Biochemist: The target is a probable chorismate pyruvate-lyase, with this sequence: MTTPIPLARGWLPAAPSTLDPLRKYWLFRPGALTAGLRQLGHVRLRVLAEYPTGAPRDEADGMRIAAQSPVWVREVLMSIDGVDSVVARSLTPLRASHGVWQGMRRLLTRPLADMLYHDPGIHRSVFVCRRLAAGVPFHATAIARAPAGGPEPALWARRSAFWRAGQPLLVAECFLPAFWSLARAPVAPR

The starting design is a 63-residue minibinder: MRRRRYYMIIRVKDGKLSPFYVSEEELEYLFPDDPDFSEISYFDPSSYGFSDDEYFIFDFYED

Predicted structure:
């Protein structure tokens, strides 16, 4: 090992050059992730948690709000043909969850993307990505869904903010290790 | 505006404390039909579908 990979200290606007093409593709694939997942198999969504909290600094920064601002959180797990594949964590200001983003609280087991991509009044920031590490709020959620009993896997996530009437909805999605065995496009088929 | 109550809420999850502040209006978004919280030092939000055993509610600001 002659050159260590620089540690990602924050969210990056492009995938690191050392990341393989398959991971680069999925981290920056445009549009609704669930549309891509459905091309790989039958997608099912399970709600892991919905709760209020103070926004951790990392996520508050992504929403351009003060740290510890009250937010509503939704965490989900998506499986493809029974294989746990993607964990997602979404946050919006608590006041917005009763206003412009109240649909987030009404989704039940429906994907958030169904709400987001039917409204032309919603603007999305570009995707950013990072390797999750301890201390990043989303890491705790994601690592709890990775297989136990082995070395900690490299967990890569993408994130973007959606804006409606000046109110943010932050969405982060982490690809679990088993996803990479299912994934394809635009690489050779499996 | 100066007379509005503020509440400090401490979320406890896996031993981690997450404090945040809500106005009375924001508290109503969490518990829309709840009575006066000014005398409660602990609240079990599991009755509202939140995570169990993890929220403490305190008056932070009052006249």
């Amino acid at each position: 090992m002659t050159t260590p990979i620089p540690l990602a200290r924050g969210w990056l606007p492009a995938a690191p050059s050392t990341l393989d093409p398959l991971r680069k593709y999925w981290l920056f694939r445009p549009g609704a992730l669930t549309a891509g997942l459905r091309q790989l198999g039958h997608v099912r969504l399970r709600v892991l948690a919905e709760y209020p909290t103070g926004a951790p600094r990392d996520e508050a920064d992504g929403m351009r709000i003060a740290a510890q601002s009250p937010v509503w959180v939704r965490e989900v797990l998506m499986s493809i043909d029974g294989v746990d594949s993607v964990v997602a964590r979404s946050l919006t200001p608590l006041r917005a969850s009763h206003g412009v983003w109240q649909g987030m609280r009404r989704l039940l087991t429906r994907p958030l993307a169904d709400m987001l991509y039917h409204d032309p009044g919603i603007h999305r920031s570009v995707f950013v990505c990072r390797r999750l590490a301890a201390g990043v709020p989303f890491h705790a959620t994601a690592i709890a869904r990775a297989p136990a009993g082995g070395p900690e896997p490299a967990l890569w996530a993408r994130r973007s903010a959606f804006w409606r009437a000046g109110q943010p909805l932050l969405v982060a999605e982490c690809f679990l290790p088993a996803f990479w065995s299912l994934a394809r496009a635009p690489v050779a088929p499996r | 505006m100066r007379r509005r109550r503020y509440y400090m809420i401490i979320r406890v999850k896996d031993g981690k404390l997450s404090p945040f502040y809500v106005s009375e209006e924001e508290l109503e978004y969490l518990f829309p039909d709840d009575p006066d919280f000014s005398e409660i030092s602990y609240f079990d939000p599991s009755s509202y579908g939140f995570s169990d055993d993890e929220y403490f509610i305190f008056d932070f600001y009052e006249d």

What does the site look like?

Structural biologist: The target's strands contribute Leu48 through Gly54, Gln68, Pro70 and Trp72, and its helical part contributes Leu94, Arg95 and His98. All structures and outcomes here are computed predictions, untested by experiment. Each candidate makes replacements in the best binder so far, the baseline. Initially that is the starting design, which has no reliable placement on the target.

Biochemist: What does Arg11Tyr + Tyr29Asp do?

Structural biologist: Computed binding goes down, so the baseline stays. The binder's first strand loses a positive charge and its helix gains a negative one, but neither design docks convincingly, so contacts cannot explain the drop.

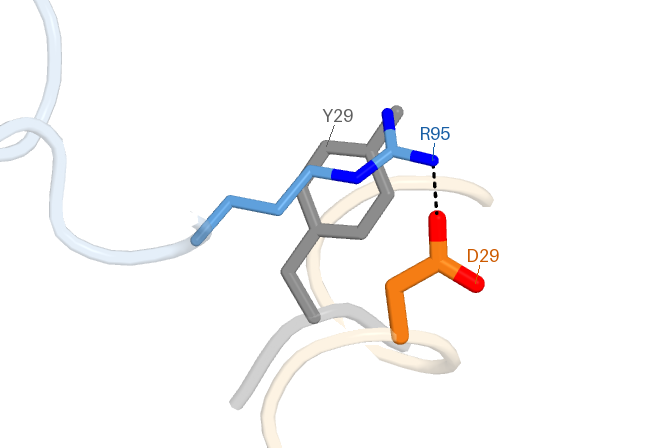
Tyr29Asp near target Arg95, with the old binder overlaid on the new pose; old side chains are gray, new ones orange and target residues blue. Here and below, any dashes link polar atoms that lie close in one sampled model; the description keeps to bonds found in a majority of the models.

Biochemist: And Phe50Tyr?

Structural biologist: It is predicted to be tolerated, without benefit, and is not kept. The replacement adds a hydroxyl to a binder loop, where the tyrosine finds no consistent partner on the target.

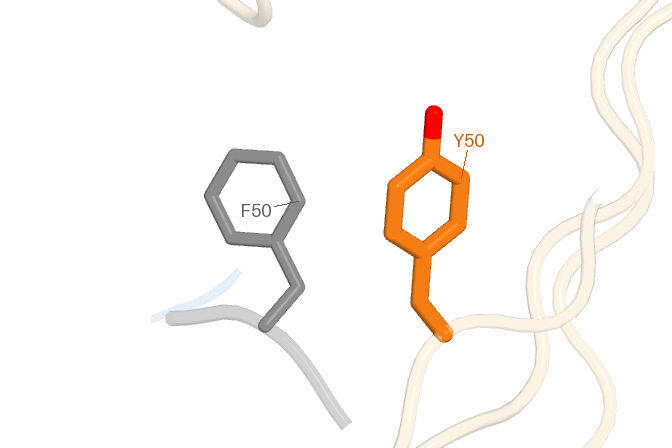
Phe50Tyr, with the old binder overlaid on the new pose and no target residue close enough to draw.

Biochemist: What about Glu25Phe, in the helix?

Structural biologist: Computed binding is essentially unchanged, and the baseline stands. An aromatic ring takes the place of an acid but makes no lasting contact with the target.

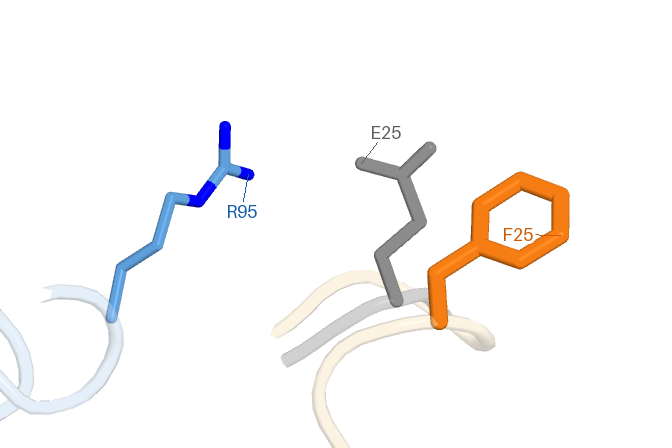
Glu25Phe, shown with target Arg95.

Biochemist: How does Tyr29Leu + Leu30Ile fare?

Structural biologist: The modelled interface improves, and this becomes the baseline. The binder now has a credible pose: its Leu29 rests against target Leu94, Arg95 and His98, and its Ile30 against target Pro52 and Leu94. These aliphatic side chains plausibly fit the helix to a nonpolar patch, although neither replacement can be credited alone.

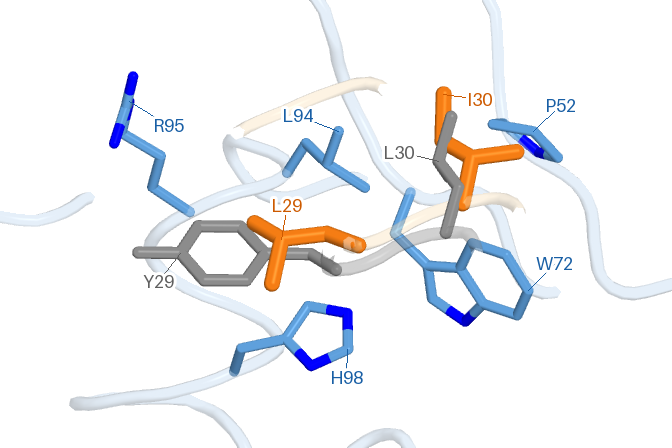
Tyr29Leu + Leu30Ile with target Pro52, Trp72, Leu94, Arg95 and His98.

Biochemist: What happens with Phe50Arg?

Structural biologist: Computed binding holds level, so phenylalanine stays. Its ring lies against target Pro52 and Trp72, whereas arginine meets target Val47, Ala49 and Glu50, forming a salt bridge and a backbone-to-backbone hydrogen bond with that glutamate. Binder Ser51 also gains contact with target Tyr51. The new interactions may simply offset the lost aromatic packing.

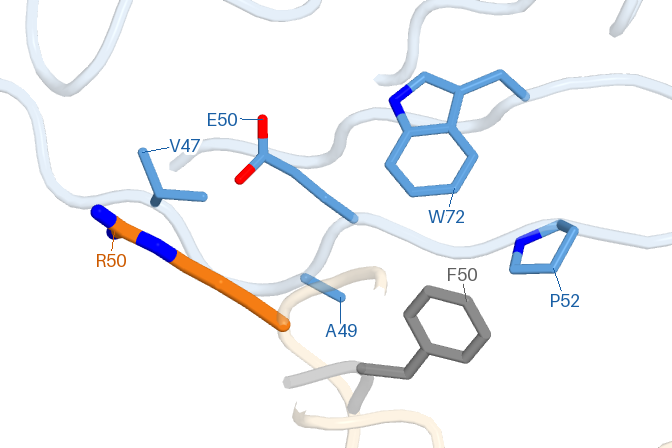
Phe50Arg with target Val47, Ala49, Glu50, Pro52 and Trp72.

Biochemist: And Tyr21Leu + Ile30Ser?

Structural biologist: This candidate is expected to be a much weaker binder and is dropped. Its placement becomes uncertain. In the baseline, binder Tyr21 only grazes target Pro70, while binder Ile30 covers target Pro52 and Leu94. A small, polar serine probably suits that patch poorly, but its effect is not isolated.

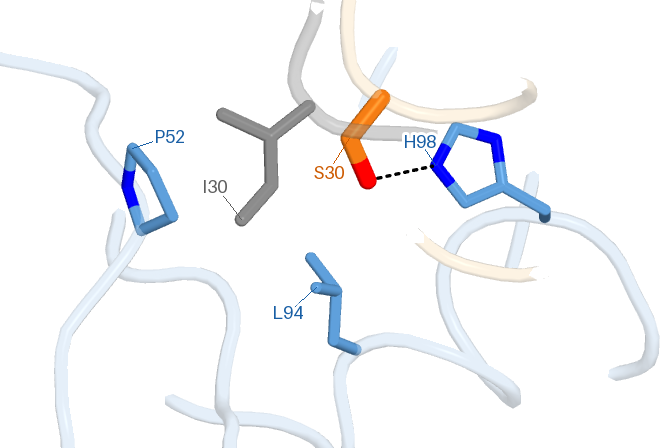
Ile30Ser with target Pro52, Leu94 and His98.

Biochemist: What does Arg11Tyr do by itself?

Structural biologist: It is predicted to be damaging, and arginine stays. Binder Arg11 lies against target Tyr51; with tyrosine, no dependable pose emerges. A long, flexible, positively charged side chain may fit beside that target ring better than another ring does.

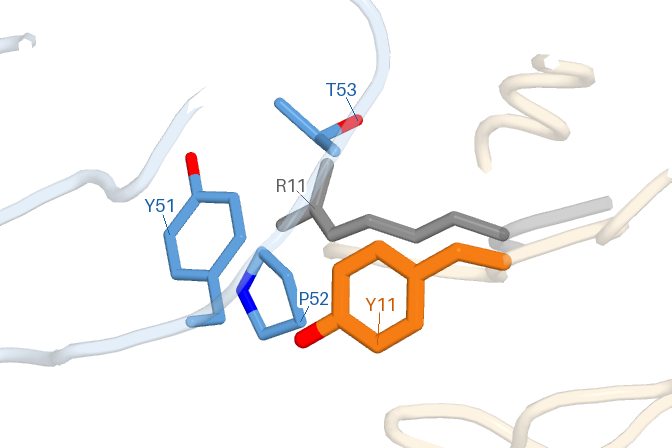
Arg11Tyr with target Tyr51, Pro52 and Thr53.

Biochemist: How about Tyr21Lys, in the second strand?

Structural biologist: Computed binding goes up, and the replacement joins the baseline. Lysine, like tyrosine, merely brushes target Pro70, so the contacts do not explain the gain.

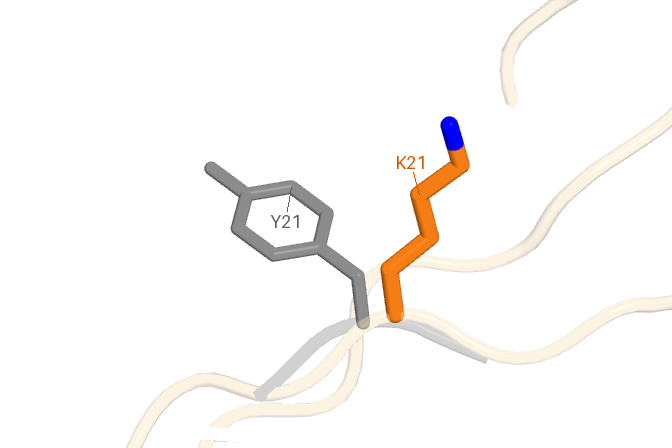
Tyr21Lys, with no target residue near enough to draw.

Biochemist: What comes of Phe50Ile?

Structural biologist: It is predicted to be tolerated, leaving the baseline as it is. Isoleucine keeps the contacts phenylalanine now makes with target Tyr51 and Pro52, and adds target Trp72. Binder Ser51 gains hydrogen bonding to the backbone of target Glu50, while binder Tyr55 loses its bond to the backbone of target Pro52. This looks like an even trade.

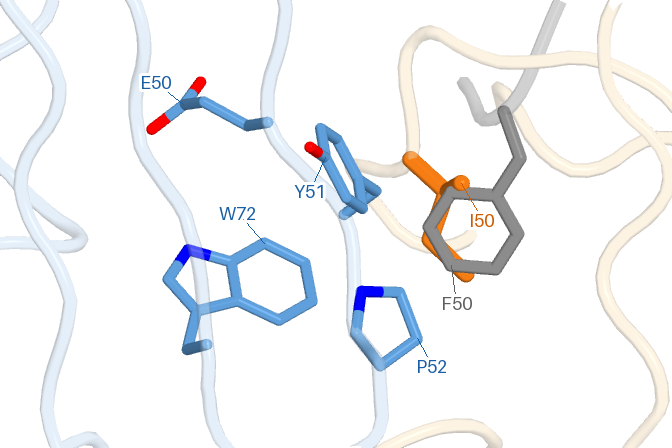
Phe50Ile with target Glu50, Tyr51, Pro52 and Trp72.

Biochemist: And Ser23Asp + Glu26Trp + Tyr55Phe?

Structural biologist: The modelled interface deteriorates sharply, and the candidate, which has no clear pose, is discarded. In the baseline, binder Ser23 hydrogen-bonds to target Arg95, and binder Glu26 forms a salt bridge with it. Binder Tyr55, in the fourth strand, touches target Pro52 and hydrogen-bonds to its backbone. Tryptophan lacks the charge and phenylalanine the hydroxyl, but any of the replacements could contribute.

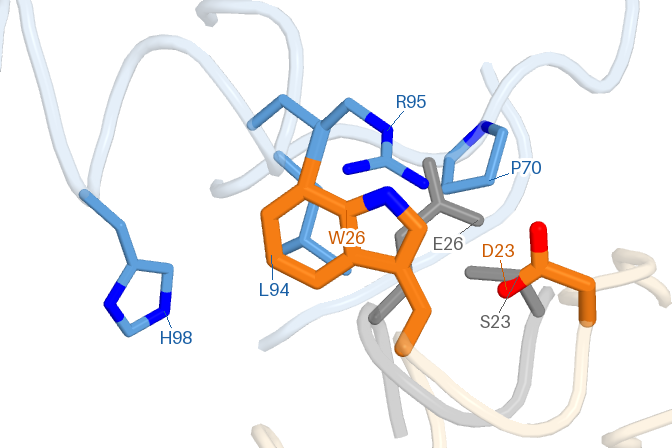
Ser23Asp + Glu26Trp with target Pro70, Leu94, Arg95 and His98.

Biochemist: What about Ile40Pro, in the third strand?

Structural biologist: Computed binding stays about the same, and it is not adopted. Proline often disturbs strands, yet no cost shows here. Neither residue consistently reaches the target.

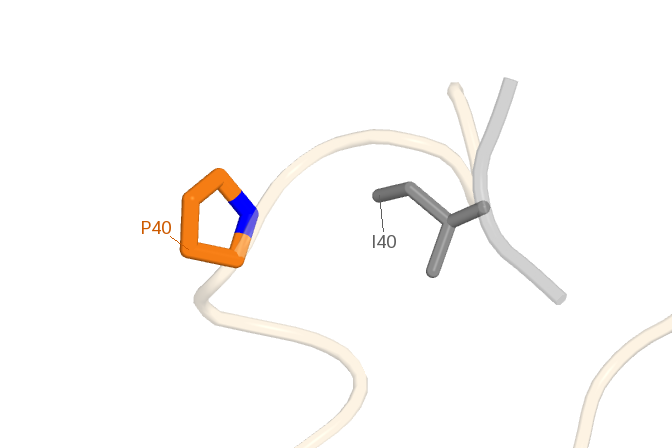
Ile40Pro, with the old binder overlaid on the new pose and no target residue within drawing range.

Biochemist: How does Glu26His come out?

Structural biologist: Computed binding goes down steeply, so glutamate stays. Binder Glu26 nestles against target Leu94 and Arg95 and pairs with the arginine's charge; with histidine, the binder cannot be placed reliably. Histidine is mostly neutral, so this single replacement suggests the salt bridge matters, consistent with the candidate carrying tryptophan here.

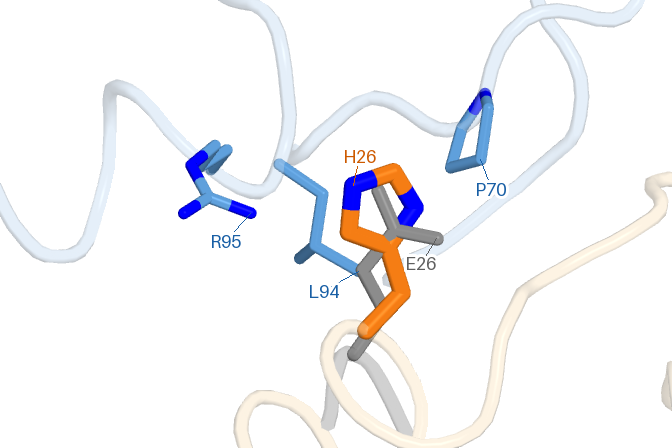
Glu26His with target Pro70, Leu94 and Arg95.

Biochemist: And Ser23Gln, in the loop before the helix?

Structural biologist: It is expected to be a weaker binder and is set aside. Both side chains hydrogen-bond to target Arg95, so the contacts leave the loss unexplained. Perhaps the longer glutamine costs more to hold in position.

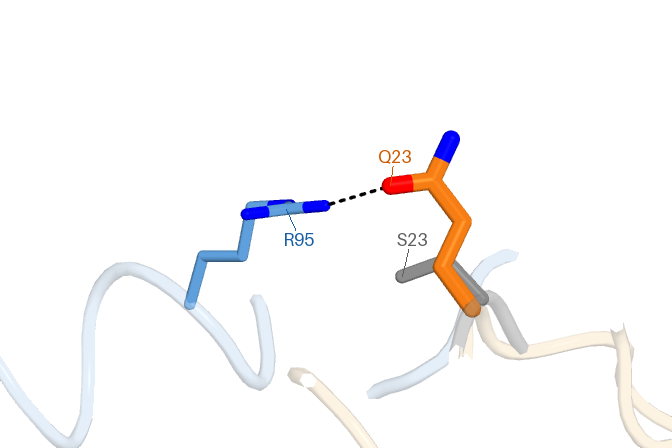
Ser23Gln, shown with target Arg95.

Biochemist: What does Ile30Val + Asp53Asn do?

Structural biologist: The pair is predicted to be tolerated but is not carried forward. The smaller valine keeps target Pro52 and loses target Leu94, which binder Leu29 picks up, possibly compensating. Binder Ser23 loses its hydrogen bond to target Arg95. At binder loop position 53, neither residue engages the target steadily.

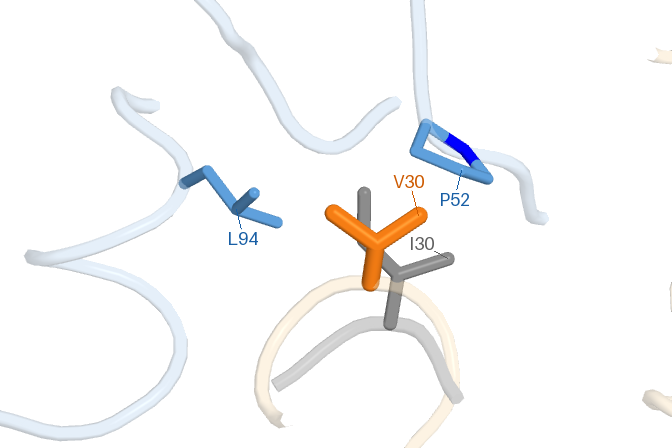
Ile30Val with target Pro52 and Leu94.

Biochemist: How about Arg11Lys + Glu25Gln + Leu29Glu?

Structural biologist: This is predicted to be severely damaging, and the baseline stays. The candidate has no trustworthy pose. Beforehand, binder Arg11 contacts target Tyr51 and Thr53, and binder Glu25 forms a salt bridge with target Arg95. Binder Leu29 leans on target Arg95 and His98, its backbone hydrogen-bonding to the histidine. Shortening the basic side chain, neutralizing the acid and charging a nonpolar contact could each hurt; their effects cannot be separated.

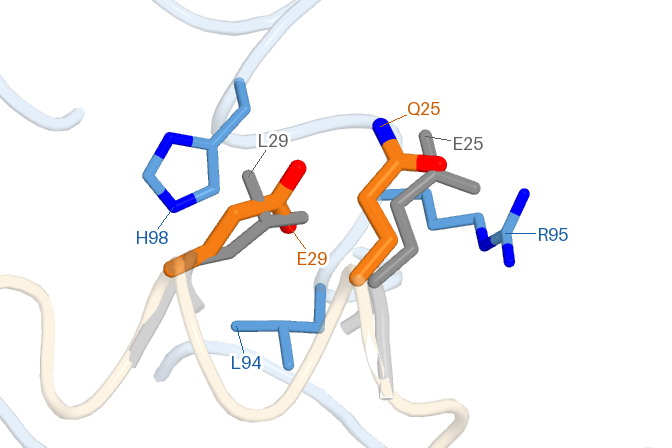
Glu25Gln + Leu29Glu with target Leu94, Arg95 and His98.

Biochemist: And Ser18Thr + Asp44Gly + Asp53Asn?

Structural biologist: The modelled interface improves greatly, making this the baseline. In the binder's second strand, Ser18 skims target Thr53, and threonine skims target Gly54 as well. Binder loop position 44 has no stable contact either way, while binder Asn53 newly meets target Tyr51.

Elsewhere, binder Arg11 gains a hydrogen bond to target Thr53, the backbone of binder Pro19 bonds to target Gln68, and binder Ser51 reaches target Ala49, though binder Phe20 leaves target Pro52. The gain may reflect a resettling of the interface. No single replacement earns the credit, and Asp53Asn brings no predicted gain when paired with Ile30Val.

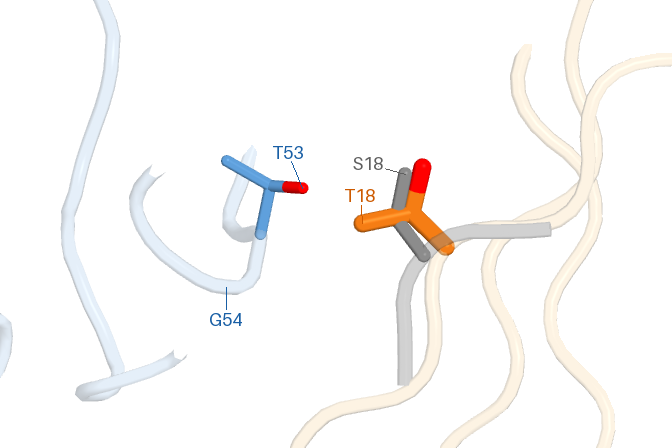
Ser18Thr with target Thr53 and Gly54.

Biochemist: Which design is best overall?

Structural biologist: That one, carrying Ser18Thr + Tyr21Lys + Tyr29Leu + Leu30Ile + Asp44Gly + Asp53Asn. It is expected to be a far stronger binder than the start, and its interface is confidently predicted. Its sequence is: MRRRRYYMIIRVKDGKLTPFKVSEEELELIFPDDPDFSEISYFGPSSYGFSDNEYFIFDFYED

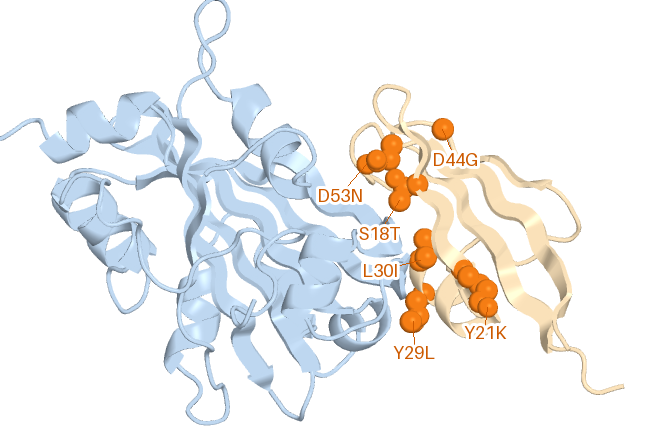
The whole final complex, with the target pale blue, the binder pale orange and side chains differing from the start as orange spheres.

Biochemist: So what does this target want from a binder?

Structural biologist: The predictions favor a helix with acidic and aliphatic side chains close together. Binder Glu25 and Glu26 pair with target Arg95, supported by the small, polar binder Ser23; the evidence for needing an acid is clearest at 26. Binder Leu29 and Ile30 together cover target Pro52, Leu94, Arg95 and His98.

Along the target's strands, they favor binder Arg11 against target Tyr51 and Thr53, and a sizeable side chain at binder position 50, where phenylalanine, isoleucine and arginine fare alike. Binder Pro19, Ser51 and Tyr55 supply hydrogen bonds, and binder Phe20, Val22 and Asn53 add packing, though none is varied alone. Lysine is preferred over tyrosine at binder position 21, for unclear reasons.

In the binder, the predictions argue against tyrosine at 11, glutamine at 23 and losing the acid at 26. Less certainly, since the evidence comes from combined replacements, they also disfavor an acid at 29 or a small polar residue at 30.